A nanobody interface on Defective in cullin neddylation protein

An aspartate on a helix, its negative charge set beside a run of hydrophobic side chains, marks the site where this nanobody is modelled on Defective in cullin neddylation protein from Saccharomycetaceae. Nothing here is measured in a laboratory: both the structures and the effects of mutations are computed.

Target sequence: MASGTTNVSQQQVDKFRNAQIPEQLEDEILDVYARYSLDQDMTLRDLDGYFTDLEMPEELTKLVRRDEVVIPGTDVIDFSKIVKITYWLLIFMDNAAIVDDFWQLLVTCSGRDKQFPNVEWKDHVLGPNELKRIADFADMDDSSGVLDQLMKCATQGNRRYITYLDFAIILGKLGYLRF

Starting nanobody: EVQLLESGGGLVQAGDSLRLSCAASGRTLLIFAVGWFRQAPGKEREFVAAIQRLNGDTYYADSVKGRFTISRDNAKNTVYLQMNSLKPEDTAIYYCAAARFFPGDGYPDQSEYNYWGQGTQVTVSS

In silico complex, binder last:
Amino acid sequence: MASGTTNVSQQQVDKFRNAQIPEQLEDEILDVYARYSLDQDMTLRDLDGYFTDLEMPEELTKLVRRDEVVIPGTDVIDFSKIVKITYWLLIFMDNAAIVDDFWQLLVTCSGRDKQFPNVEWKDHVLGPNELKRIADFADMDDSSGVLDQLMKCATQGNRRYITYLDFAIILGKLGYLRF
Amino acid sequence: EVQLLESGGGLVQAGDSLRLSCAASGRTLLIFAVGWFRQAPGKEREFVAAIQRLNGDTYYADSVKGRFTISRDNAKNTVYLQMNSLKPEDTAIYYCAAARFFPGDGYPDQSEYNYWGQGTQVTVSS
Repeated sequence: MASGTTNVSQQQVDKFRNAQIPEQLEDEILDVYARYSLDQDMTLRDLDGYFTDLEMPEELTKLVRRDEVVIPGTDVIDFSKIVKITYWLLIFMDNAAIVDDFWQLLVTCSGRDKQFPNVEWKDHVLGPNELKRIADFADMDDSSGVLDQLMKCATQGNRRYITYLDFAIILGKLGYLRF
Repeated sequence: EVQLLESGGGLVQAGDSLRLSCAASGRTLLIFAVGWFRQAPGKEREFVAAIQRLNGDTYYADSVKGRFTISRDNAKNTVYLQMNSLKPEDTAIYYCAAARFFPGDGYPDQSEYNYWGQGTQVTVSS
């Protein structure tokens, strides 16, 4: 088996994966989080208000899933998770051109846009059939189950489809996003 | 909401330098793209320079490239515009502006800036 060499910065990949957030930005997030957690736990009910207070665009924040933000088995917001997803959303906004262009390409190659022409392009999801059509378009051999492994990595095994945000996270983990 | 206050304007001679400051309060500038704009008497407001949110990339209008430098001090929550080799054509009210989101990874169009300072006058005499 031939090993490939990636030409991405390992330092940038590690900064993204570890969510190494600047102190001033973390302080801003903490200030907003505190509005919802001083007298009670912050819960999913508070999430829309939290993102609104941070002036985050709804087209991105509507894609945030509960498992990205809650303590497992509860509706209570995990501070570490909310800090990470908030920081990642800001990174995705700074890289929107590359994320949007590649996602639109994936949606087009999957045939999803033809199947569901009234769905906004960021609202599409790519399941196993869509990923197989993308792999076929790219002339990729998937006899070893690589697409299943990518799906599991992207979704932590919890879903059978990926979203725009899952894709943006993959790009960040691969070192394609500048921040 | 963020409030922006420009300072550092004044009357100078051609060839002189000035440094403008844009101090922000209420929010960290790390969540905004920040730009400098200027408006000369009888003219439309025009872009001067911008600095990106997280990566700090900088962008300049052709008319100021090589003479002006935008920078940011995160600890002071302040953006600066260093203006060197000033010309009478640089005479204008200079505005600091902040944008919370915009399409792409460049810098915002003027219409995408949501927060504006009151401006500071720069006058360059010949």

Residues are numbered sequentially along each chain, without an antibody scheme. In the starting nanobody, CDR2 gathers around that aspartate, target Asp94, CDR1 meets target Glu28 and Glu55, and CDR3 reaches target Glu55, Pro57 and Met93. Each mutant is made from the template, the best nanobody so far.

The CDR2 mutations R53L and N55G together decrease predicted affinity sharply. In the template, Arg53 forms a salt bridge with target Asp94 and a hydrogen bond to the backbone of target Met93, while Asn55 rests against target Phe179. Leucine has no charge and glycine no side chain, but the mutant cannot be placed reliably, and neither mutation can be singled out.

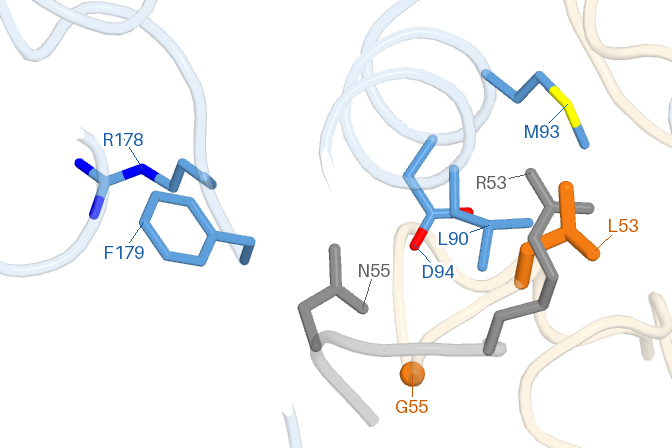
R53L and N55G near target Met93, Asp94 and Phe179, with old side chains gray, new ones orange and target residues blue. Throughout, dashed lines are the polar contacts of just the one model drawn; the text counts only contacts that most of the models share.

Pairing R53I with Y115H decreases predicted affinity. Isoleucine cannot replace the salt bridge of binder Arg53, and histidine may be too short to keep the hydrogen bond from CDR3 Tyr115 to target Glu55. The mutant's own contacts are too uncertain to read.

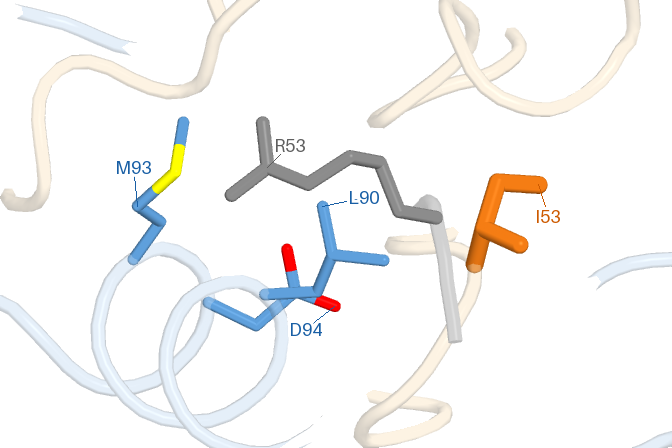
R53I beside target Leu90, Met93 and Asp94.

With R27K and L30H in CDR1, predicted affinity decreases. Binder Arg27 pairs with target Glu28 and Glu55 and bonds to the backbone of target Leu54, whereas binder Leu30 only grazes target Pro22, Gln24 and Leu25. Lysine may span several partners less well than arginine, although no dependable arrangement emerges and the histidine could also matter.

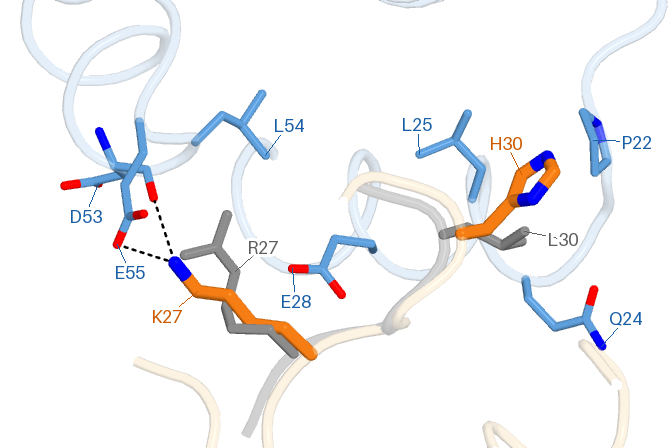
R27K and L30H near target Pro22, Leu25, Glu28 and Glu55.

D57N leaves predicted affinity about the same. CDR2 Asp57 forms a salt bridge with target Arg178, and the neutral asparagine finds no lasting partner. The bridge appears dispensable in this background, though the template keeps its aspartate.

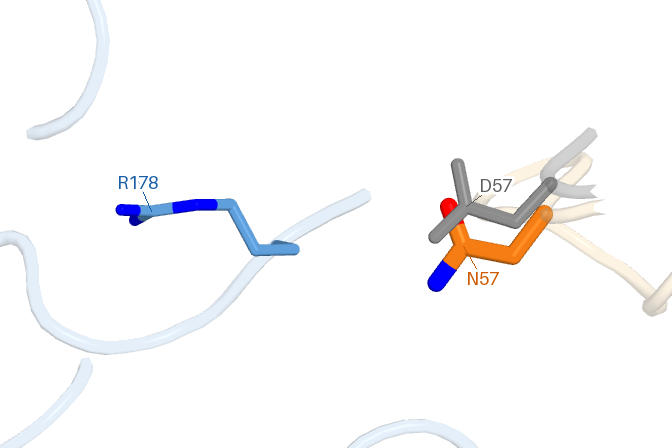
D57N beside target Arg178.

F102Y increases predicted affinity, and the mutant becomes the template. This CDR3 phenylalanine has no persistent contact, while the tyrosine brushes target Met93, and binder Gln52 eases away from target Asp94. The added hydroxyl makes the ring more polar, but these contacts do not explain the gain.

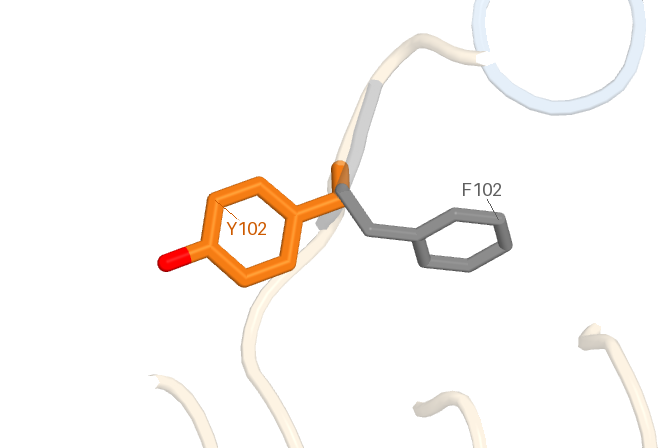
F102Y, with no target residue close enough to be drawn.

The combination of D57A and T58S decreases predicted affinity. Alanine gives up the bridge to target Arg178, and binder Ile31 loses its packing against target Leu90. Neither threonine nor serine at binder position 58 engages the target steadily, so the lost charge is a plausible cause, though it is not isolated.

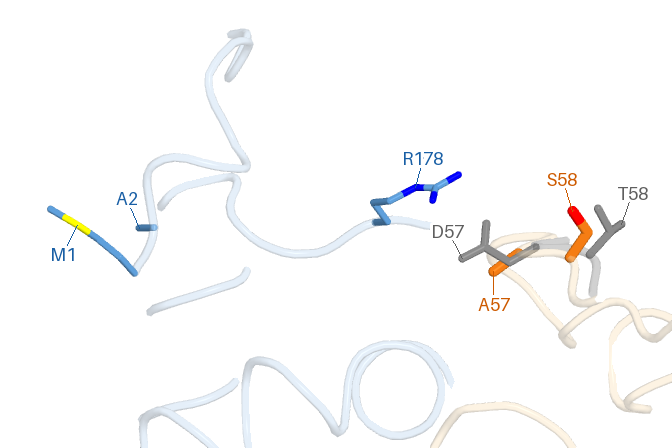
D57A and T58S near target Met1, Ala2 and Arg178.

Under Q52K, predicted affinity decreases. CDR2 Gln52 only skims target Asp94, whereas lysine lies against it and bonds to its backbone, without forming a salt bridge. The added contact may not repay the cost of confining a charge next to binder Arg53.

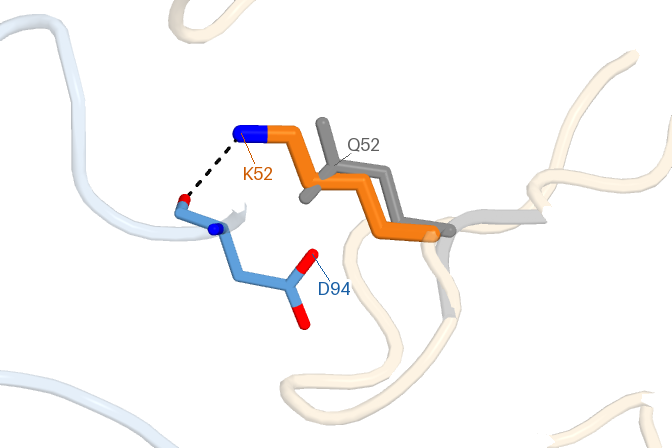
Q52K beside target Asp94.

D57N, now made in the template carrying Tyr102, decreases predicted affinity. As before, the bridge to target Arg178 disappears and nothing replaces it. Since the same mutation is neutral in the starting nanobody, the value of this charge pair seems to depend on the background.

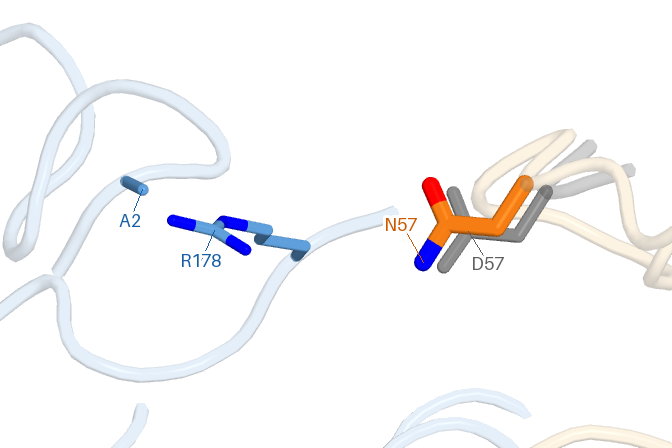
D57N near target Ala2 and Arg178.

F101G and P103G together increase predicted affinity, and both pass into the template. Binder Phe101 lies against target Pro57 and Met93, and binder Pro103 lightly meets target Met93 and Ala96; the glycines keep only glancing contacts. Elsewhere, binder Ile31 gains packing with target Glu55, and binder Gln52 and the Arg53 backbone engage target Asp94, while binder Arg27 loses its packing with target Glu28. A more flexible CDR3 may let neighbouring residues settle, but neither glycine can be credited alone.

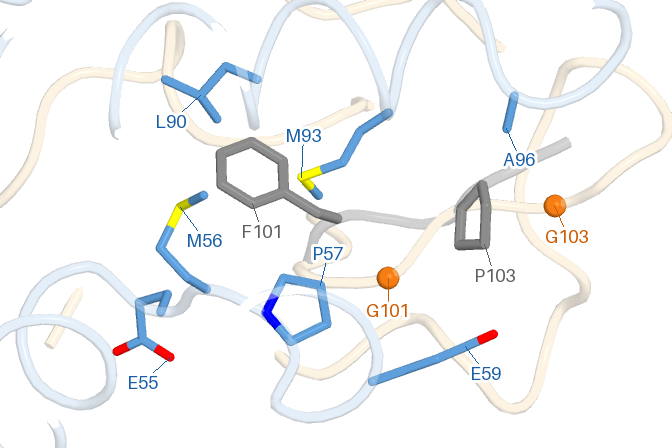
F101G and P103G near target Pro57, Met93 and Ala96.

The CDR1 mutation F32L decreases predicted affinity. Binder Phe32 leans on target Glu55, a contact that leucine does not sustain. Binder Ile31 also leaves that glutamate, and binder Arg53 loses its packing with target Met93 and its backbone bond to target Asp94. The large ring may therefore help to seat both loops.

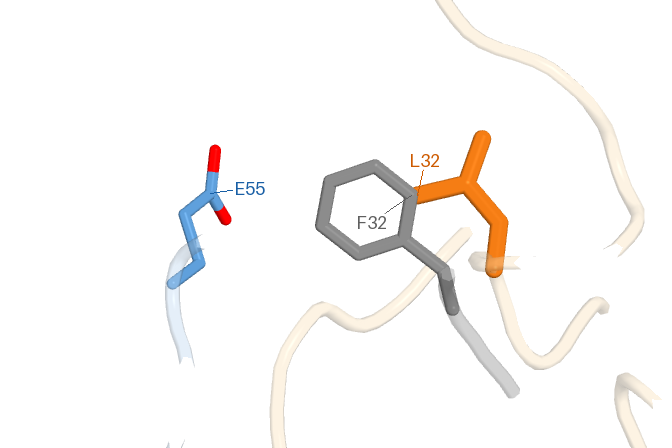
F32L beside target Glu55.

When Q52R accompanies Y102F, predicted affinity decreases. In the present template, Tyr102 nestles among target Pro57, Glu59, Leu60, Met93, Ala96 and Lys122 and hydrogen bonds to that glutamate, perhaps given room by the flanking glycines. Phenylalanine merely brushes target Met93, suggesting that the hydroxyl holds the ring in place. Binder Arg52 gains a salt bridge to target Asp94, but its effect cannot be separated here.

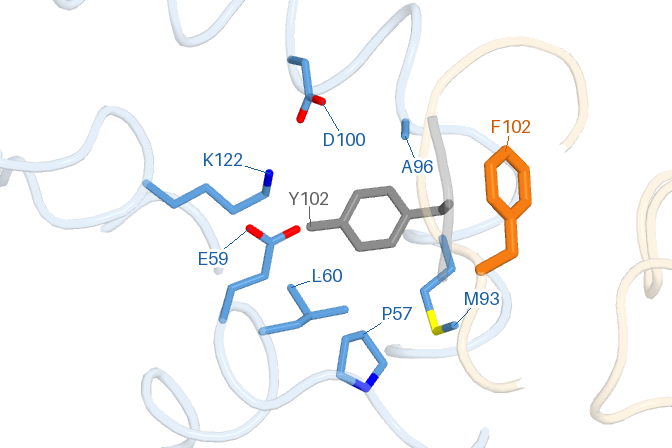
Y102F near target Pro57, Glu59, Leu60, Met93 and Lys122.

Q52R alone decreases predicted affinity. Like glutamine, the arginine rests against target Asp94, this time with a bond to its backbone and no salt bridge. Some packing is gained elsewhere, but binder Ile31 and Phe32 both part from target Glu55. As with lysine, a long cation seems to fit poorly here despite the nearby acid.

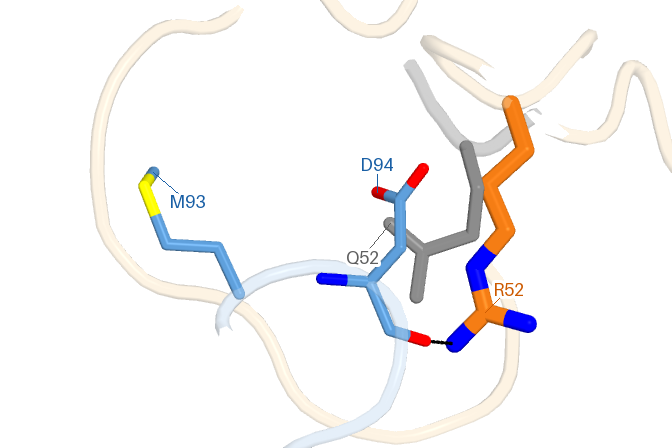
Q52R beside target Met93 and Asp94.

In the mutant carrying F32H and R100H, predicted affinity decreases. Binder Phe32 and CDR3 Arg100 both press against target Glu55, the arginine adding a salt bridge. The histidines, smaller and mostly neutral, make only faint contacts, His32 with target Asp94 and His100 with target Glu55. The whole nanobody shifts, and new CDR1 contacts with target Leu25 and Glu28 apparently do not compensate.

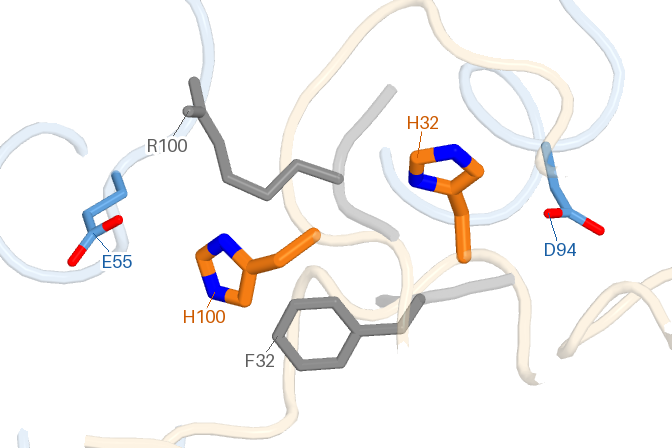
F32H and R100H near target Glu55 and Asp94, with the old binder laid onto the new pose.

D57P brings a large decrease in predicted affinity. Proline loses the bridge to target Arg178 and scarcely reaches target Asp94, with which binder Asn55 loses packing and a backbone hydrogen bond. The penalty exceeds those of the other mutants at this position, so proline probably distorts CDR2 as well as removing a charge.

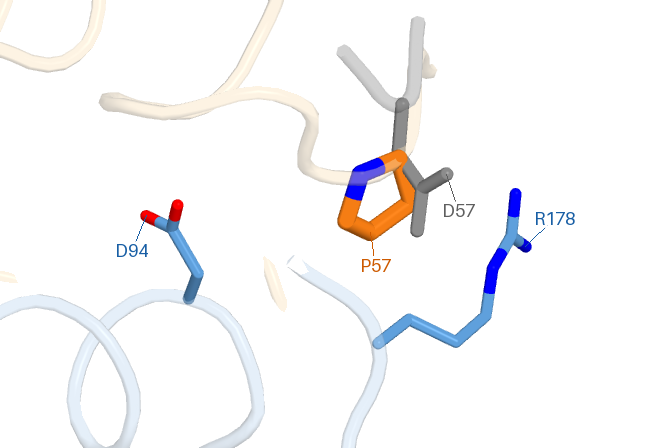
D57P near target Asp94 and Arg178.

With R100K, predicted affinity is essentially unchanged, and the template retains arginine. Lysine still lies along target Glu55, although the salt bridge is gone, as is the packing of binder Ile31 there. A long, positive side chain may matter more than the exact bridge.

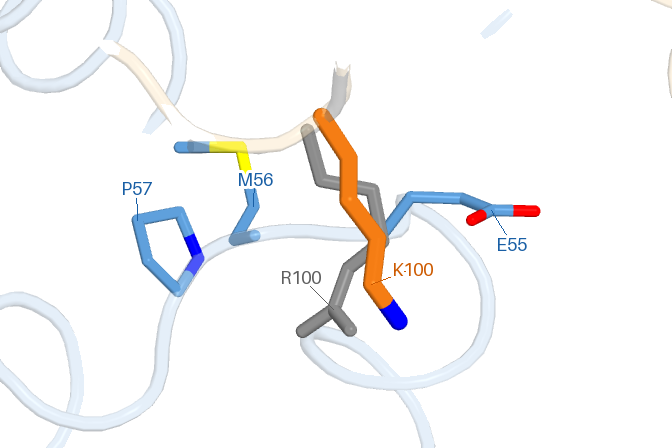
R100K beside target Glu55, Met56 and Pro57.

T28Y decreases predicted affinity steeply. The small CDR1 threonine fits against target Glu28, whereas tyrosine lies on target Gln24, and binder Ile31 loses target Glu55. The ring may be too bulky for the original position, though the contacts hardly account for so large an effect.

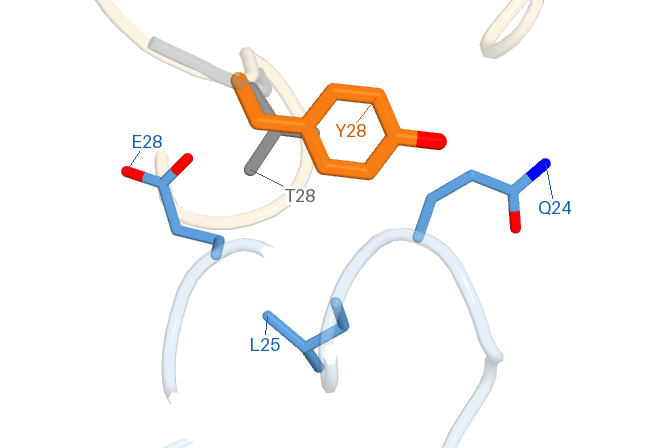
T28Y near target Gln24, Leu25 and Glu28.

For N55V, predicted affinity decreases. Binder Asn55 sits against target Asp94, Arg178 and Phe179, bonding to the aspartate through both backbone and side chain. Valine keeps the backbone bond but loses the side-chain bond and the contact with target Phe179, and the backbone bonds of binder Arg53 and framework Asn74 to the target also lapse. The amide seems to help organise CDR2.

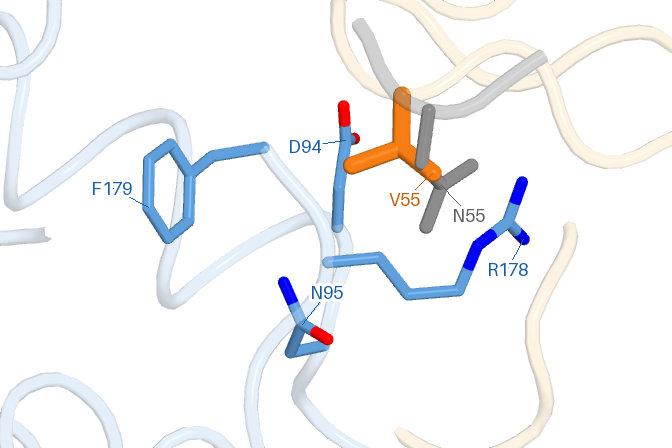
N55V near target Asp94, Arg178 and Phe179.

The best design overall carries F101G, F102Y and P103G. Its predicted affinity is far above that of the starting nanobody, and its interface is modelled with moderate confidence.

Final nanobody: EVQLLESGGGLVQAGDSLRLSCAASGRTLLIFAVGWFRQAPGKEREFVAAIQRLNGDTYYADSVKGRFTISRDNAKNTVYLQMNSLKPEDTAIYYCAAARGYGGDGYPDQSEYNYWGQGTQVTVSS

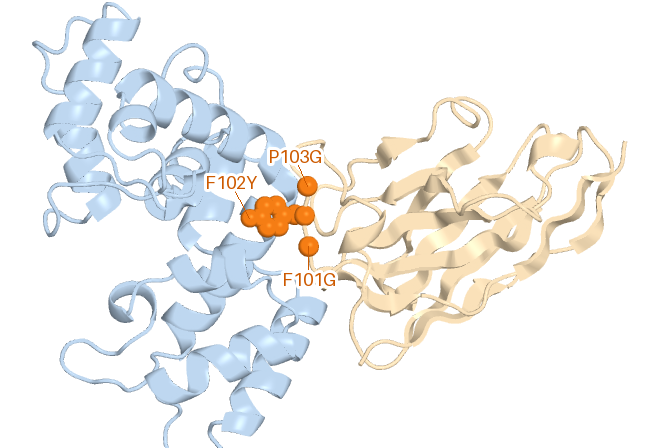
The whole final complex, with the target pale blue, the binder pale orange and the side chains that differ from the start as orange spheres.

The predictions favor a binder that surrounds the target's acidic residues with both polar bonds and packing. Around target Asp94, they prefer a neutral Gln52, a positive Arg53 and the amide of Asn55 in CDR2, with an acidic Asp57 facing target Arg178. Binder Leu54, never varied, covers target Tyr87, Leu90 and Ile91. Around target Glu28 and Glu55, the favored binder offers Arg27, a small Thr28, an aromatic Phe32, a long cation at position 100 and Tyr115, although the evidence for Arg27, Arg53 and Tyr115 comes only from double mutants. Between target Glu59 and Met93, the predictions favor binder Tyr102 flanked by glycines. They disfavor a cation at binder position 52, valine at 55 and, most strongly among single mutations, proline at 57 or a bulky ring at 28.